# Shaping an antibody interface against a bacterial VOC domain protein

The target was a bacterial VOC domain-containing protein, or possibly one domain of it: MIESIGQVMLYVNDVSQAVTFWQEQVGFKRVVALPQQNGAYLISPKLDSEVSFVLHDKQKVAQLDPTAVLATPAILFSTKDLAKTWQKLKDNGVKVSPITQMGPLKVFNFCDLEENYFAVQEIQ

The starting binder was an antibody Fv with heavy (HC) and light (LC) variable domains: VH: QVQLVQSGAEVKKPGASVKVSCKASGYNFDLYQINWVRQAPGQGLEWMGDISPDGKYTQYDKKFQGRVTMTRDTSISTAYMELSRLRSDDTAVYYCARQFGGLLIFPSLDVWGQGTTVTVSS VL: DIQMTQSPSFLSASVGDRVTITCRASQGILSFVAWYQQKPEKAPKRLIYAGSKLDSGVPSRFSGSGSGTEFTLTISSLQPEDFATYYCQQDFDSPWTFGQGTKLEIK

The site consisted mainly of target strands and loops between Lys95 and Tyr117. Initially, the LC lay against Lys95 to Pro98, the HC met Gly103, and both chains converged on Tyr117. Binder residues carry an HC or LC label, unlabeled residues belong to the target, and numbering is sequential along each chain.

All structures and binding effects were computed, and none was tested experimentally. Each round mutated the template, meaning the best design so far.

## Round 1

HC tyrosine 57 to glutamine was paired with LC phenylalanine 92 to arginine. The former ring had touched Gln101 and Gly103, the latter Ser97 and Pro98. The result was a large predicted loss, with no reliable binding pose. Both loops may have favored aromatic partners, but neither mutation was isolated.

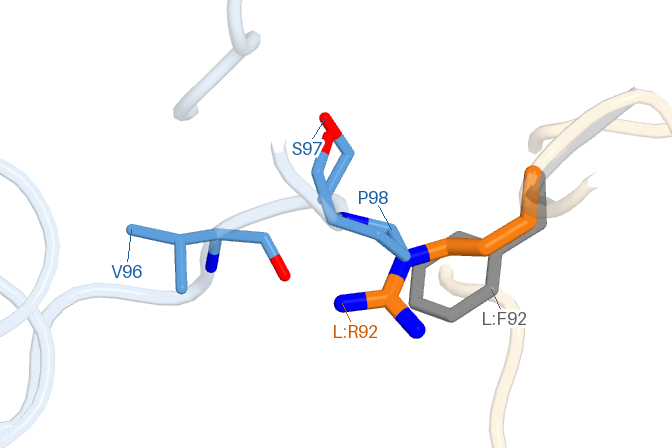
LC phenylalanine 92 to arginine, overlaid on the earlier pose near Val96, Ser97 and Pro98, with the old side chain gray, the new one orange and target residues blue. In every panel, a dashed line is a polar contact in that particular model; only those that persist from model to model count as bonds in the text.

## Round 2

HC isoleucine 105 to glutamine accompanied LC phenylalanine 32 to tyrosine. Both old residues had contacted Asn109 and Tyr117, with the isoleucine also reaching Phe118 and Ala119, and the phenylalanine Ser97. The pair was expected to hurt binding. The pose was uncertain, though added polarity around Tyr117 was a plausible cause.

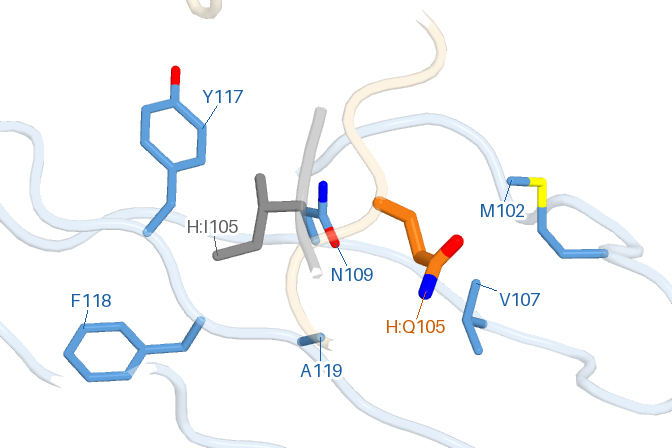
HC isoleucine 105 to glutamine, near Asn109, Tyr117, Phe118 and Ala119.

## Round 3

LC leucine 30 to phenylalanine enlarged a side chain resting on Lys95, Val96 and Tyr117. By the model, this variant was less likely to bind. Its contacts could not be assigned confidently, but a rigid ring may have fitted less easily than leucine.

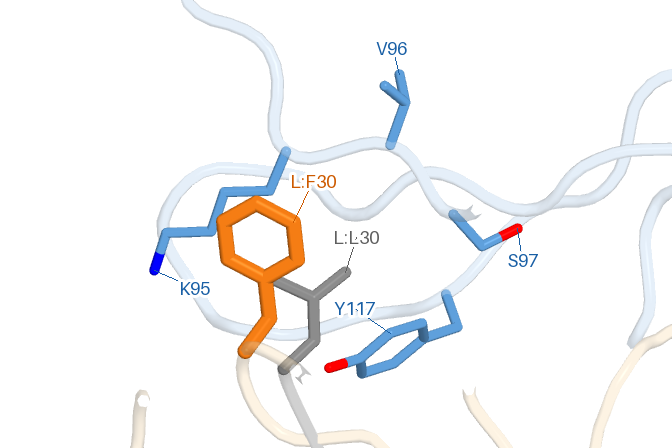
LC leucine 30 to phenylalanine, beside Lys95, Val96, Ser97 and Tyr117.

## Round 4

HC glutamine 99 to asparagine shortened a residue that grazed Met102, while HC isoleucine 105 to glycine changed one lying against Asn109 and Tyr117 to Ala119. A large loss was predicted, and no dependable pose emerged. Glycine probably sacrificed packing and loosened the loop, although the asparagine could also have contributed.

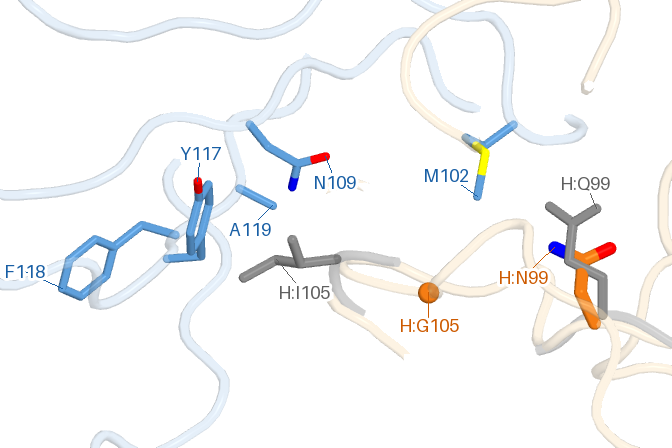
HC isoleucine 105 to glycine and HC glutamine 99 to asparagine, overlaid on the earlier pose near Met102, Asn109 and Tyr117.

## Round 5

HC glutamine 33 to phenylalanine came with HC leucine 104 to tyrosine. The glutamine had hydrogen-bonded to the Gly103 backbone, and the leucine had only brushed Ala74. Together they gave a predicted gain, and this variant became the template.

HC Phe33 lay against Met102 and Gly103, and HC Tyr104 against Ala74, while HC Ile105 lost Phe118. Broader nonpolar contact apparently outweighed the lost hydrogen bond, though the credit belonged to the pair.

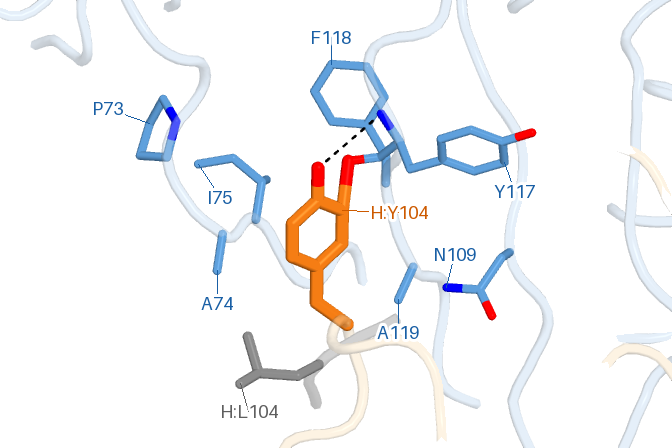
HC leucine 104 to tyrosine, near Pro73, Ala74 and Ile75.

## Round 6

LC leucine 30 to phenylalanine was made in the new template, where the leucine still met Lys95, Val96 and Tyr117. It was expected to hurt greatly, and the binder could not be placed reliably. The HC changes had seemingly made this ring no easier to accommodate.

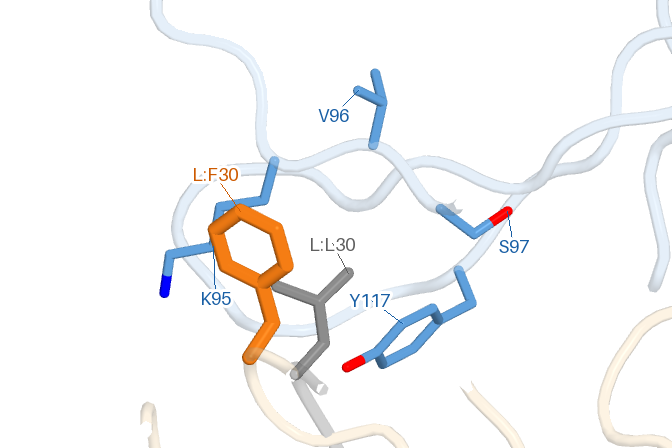
LC leucine 30 to phenylalanine, with Lys95, Val96, Ser97 and Tyr117.

## Round 7

LC leucine 30 to tryptophan put a fused ring system at the position touching Lys95, Val96 and Tyr117. Binding became less likely, by the model. The tryptophan kept only Lys95, suggesting that it was too bulky to settle between that loop and Tyr117.

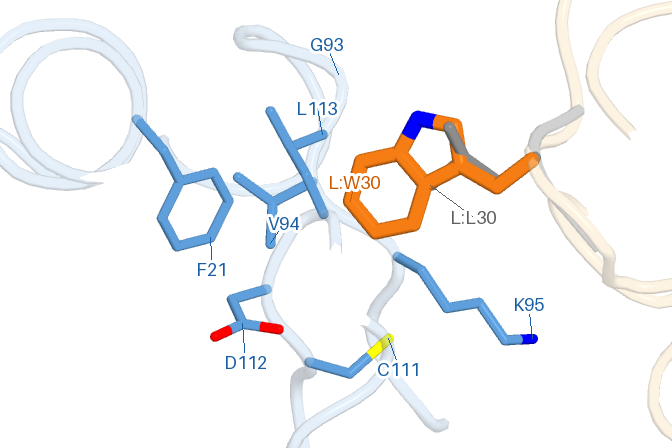
LC leucine 30 to tryptophan, near Val94, Lys95 and Cys111, with the old binder overlaid on the new pose.

## Round 8

LC serine 94 to phenylalanine changed a residue with no consistent target contact. The mutation was expected to help and was carried forward. The ring rested on Thr100, probably spanning a gap that serine was too short to cross.

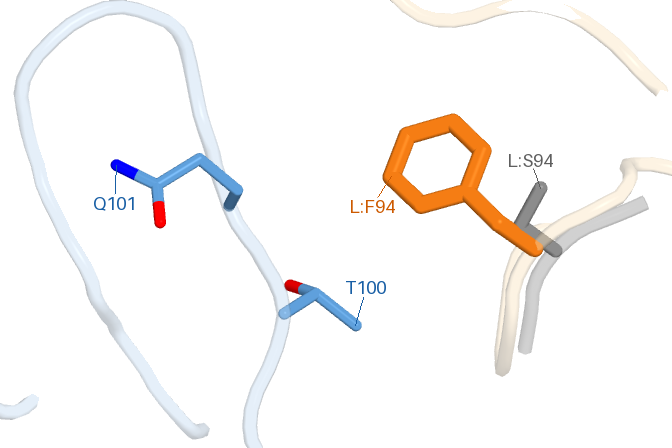
LC serine 94 to phenylalanine, beside Thr100 and Gln101.

## Round 9

LC leucine 30 to methionine was combined with LC serine 31 to alanine. In this template the leucine touched Lys95 and Tyr117, and the serine met Tyr117 through packing and a backbone hydrogen bond. A gain was predicted, and both mutations joined the template.

LC Met30 reached Lys95, Val96, Ser97, Phe110, Cys111 and Tyr117. LC Ala31 preserved the serine's interactions, which needed no hydroxyl, and HC Leu103 gained Leu105. Flexible, unbranched methionine plausibly threaded farther between loop and strand, although its effect was not separated from alanine's.

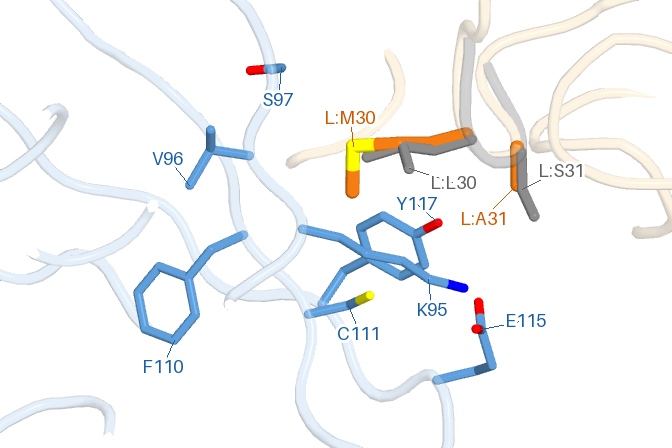
LC leucine 30 to methionine and LC serine 31 to alanine, near Lys95, Phe110, Cys111 and Tyr117.

## Round 10

HC lysine 56 to glycine, at a position without lasting contacts, accompanied LC methionine 30 to phenylalanine, at one touching Lys95 to Ser97, Phe110, Cys111 and Tyr117. The outcome was a predicted loss.

HC Gly56 stayed out of contact, and LC Phe30 exchanged Cys111 for Asn109. Among other shifts, LC Phe32 lost Ser97 and Leu105 passed from HC Leu103 to HC Tyr104. The ring may have disturbed the surrounding fit despite making broad contact itself.

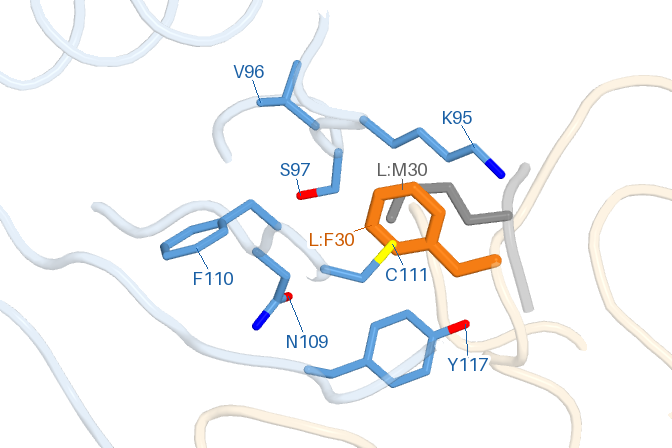
LC methionine 30 to phenylalanine, near Ser97, Asn109, Phe110 and Cys111.

## Round 11

LC methionine 30 to phenylalanine was paired with LC phenylalanine 92 to tyrosine. The former position had bridged the Lys95 loop and neighboring strands, and the latter had covered Ser97 and Pro98. This design was far less likely to bind, by the model.

LC Tyr92 added a hydrogen bond to the Val96 backbone, but LC Phe30 missed Phe110 and Cys111, and HC Leu103 lost Leu105. Shallower packing was the likely cost.

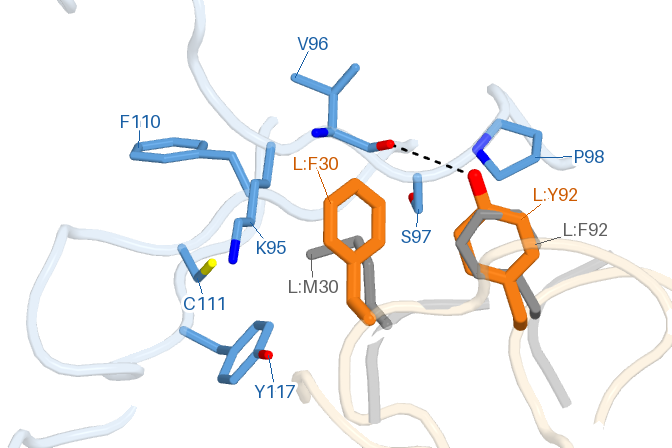
LC methionine 30 to phenylalanine and LC phenylalanine 92 to tyrosine, near Val96, Pro98, Phe110 and Cys111.

## Round 12

HC proline 107 to tyrosine came with LC methionine 30 to phenylalanine. The proline had skimmed Met102, while the methionine had extended from the Lys95 loop to Phe110 and Cys111. The combination was expected to hurt severely.

HC Tyr107 pressed against Met102 and hydrogen-bonded to Asn109. However, LC Phe30 lacked Phe110 and Cys111, LC Phe32 lost Ser97, LC Phe94 lost Thr100, and HC Leu103 lost Leu105. The new contacts apparently could not offset this wider disruption.

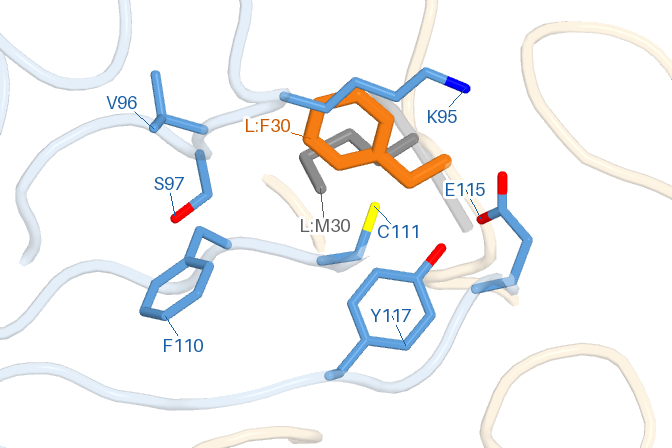
LC methionine 30 to phenylalanine, beside Lys95, Phe110, Cys111 and Tyr117.

## Round 13

LC aspartate 93 to phenylalanine replaced an acidic residue lying against Pro98. The model predicted a loss. The ring touched only Pro98, and HC Leu103 lost Leu105. The mutation may have exposed hydrophobic surface without finding a new partner.

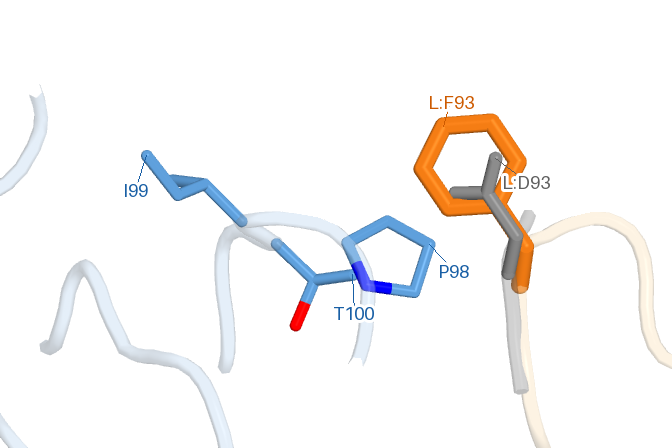
LC aspartate 93 to phenylalanine, near Pro98, Ile99 and Thr100.

## Round 14

HC glutamine 99 to valine accompanied LC methionine 30 to phenylalanine. The glutamine had grazed Met102, and the methionine had linked the Lys95 loop with Phe110, Cys111 and Tyr117. These changes were expected to hurt.

HC Val99 made no stable contact, and LC Phe30 fell short of Phe110 and Cys111. Neighboring contacts shifted as in round 10, suggesting the shared ring as a cause.

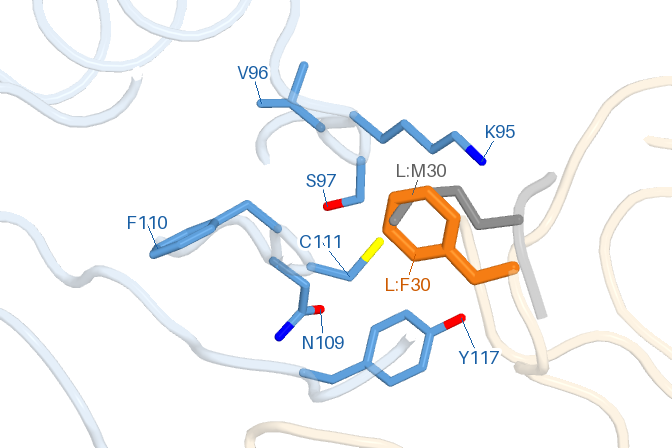
LC methionine 30 to phenylalanine, with Ser97, Phe110, Cys111 and Tyr117.

## Round 15

LC phenylalanine 92 to tyrosine added a hydroxyl to the ring covering Ser97 and Pro98. Predicted binding was essentially unchanged, so the template stayed. The tyrosine kept that packing and bonded to the Val96 backbone, perhaps only repaying the cost of shedding water. This pointed to LC Phe30 as the main liability in round 11.

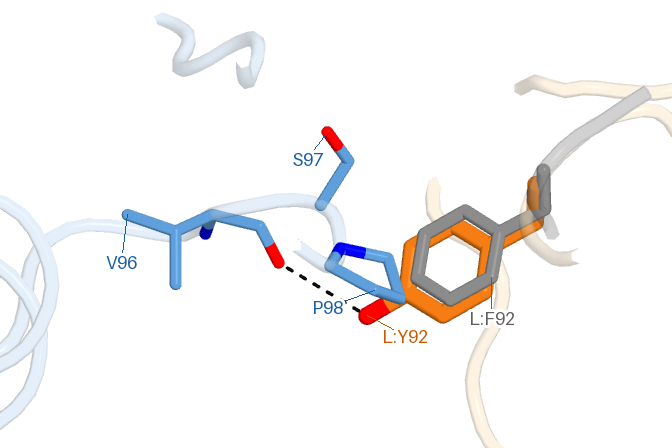
LC phenylalanine 92 to tyrosine, beside Val96, Ser97 and Pro98.

## Round 16

HC glutamine 59 to lysine altered a residue in marginal contact with Gln101. The variant was about as likely to bind, by the model, and was not kept. Lysine hydrogen-bonded to the Gln101 backbone, but competition from water may have left little net benefit.

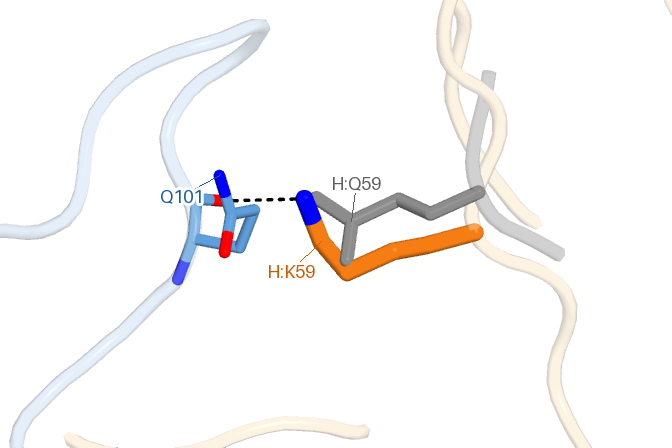
HC glutamine 59 to lysine, beside Gln101.

## Round 17

HC tyrosine 57 to lysine was combined with HC glutamine 99 to histidine. The tyrosine had lain across Gly103 and Pro104, and the glutamine had brushed Met102. A large predicted loss followed.

HC Lys57 scarcely reached Gly103, HC His99 held no contact, and LC Phe94 lost Met102. As in round 1, removing a flat ring from this target loop probably mattered, though the accompanying mutation prevented firm attribution.

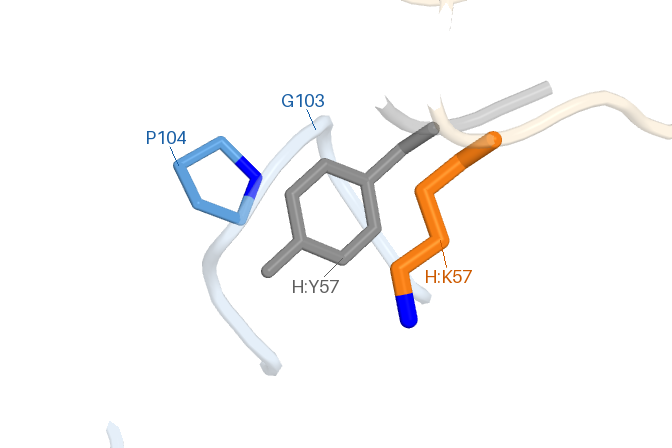
HC tyrosine 57 to lysine, near Gly103 and Pro104.

## The resulting design and its lessons

The best design came from round 9: VH: QVQLVQSGAEVKKPGASVKVSCKASGYNFDLYFINWVRQAPGQGLEWMGDISPDGKYTQYDKKFQGRVTMTRDTSISTAYMELSRLRSDDTAVYYCARQFGGLYIFPSLDVWGQGTTVTVSS VL: DIQMTQSPSFLSASVGDRVTITCRASQGIMAFVAWYQQKPEKAPKRLIYAGSKLDSGVPSRFSGSGSGTEFTLTISSLQPEDFATYYCQQDFDFPWTFGQGTKLEIK

It carried HC Phe33, HC Tyr104, LC Met30, LC Ala31 and LC Phe94. By the model, it was far more likely to bind than the starting antibody, with moderate confidence in its interface.

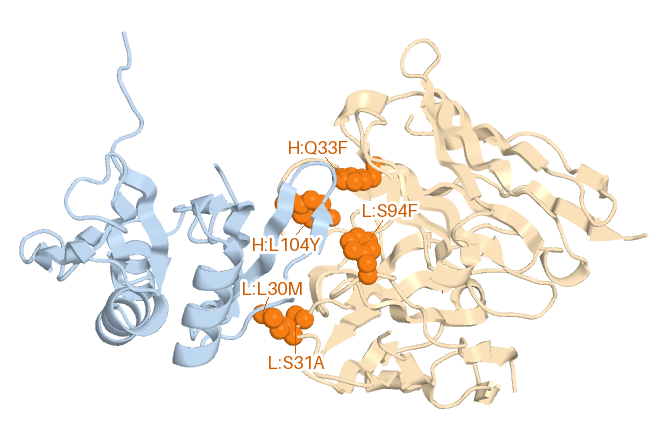
The final complex, with the target pale blue, the binder pale orange and side chains differing from the start as orange spheres.

The predictions favored a largely nonpolar binding surface. Around Tyr117, that meant flexible methionine at LC 30, a small residue with a backbone hydrogen bond at LC 31, and phenylalanines at LC 32 and HC 106. From Ser97 to Pro104, it meant aromatic rings at LC 92, LC 94, HC 33 and HC 57, with HC Leu103 meeting Leu105 nearby.

The predictions disfavored aromatic rings at LC 30 and phenylalanine in place of LC Asp93. Paired mutations also argued, less directly, against replacing HC Tyr57, HC Gln99 or HC Ile105. Extra hydrogen bonds alone brought no predicted gain, and the model preferred side chains that extended the packing while preserving the surrounding fit.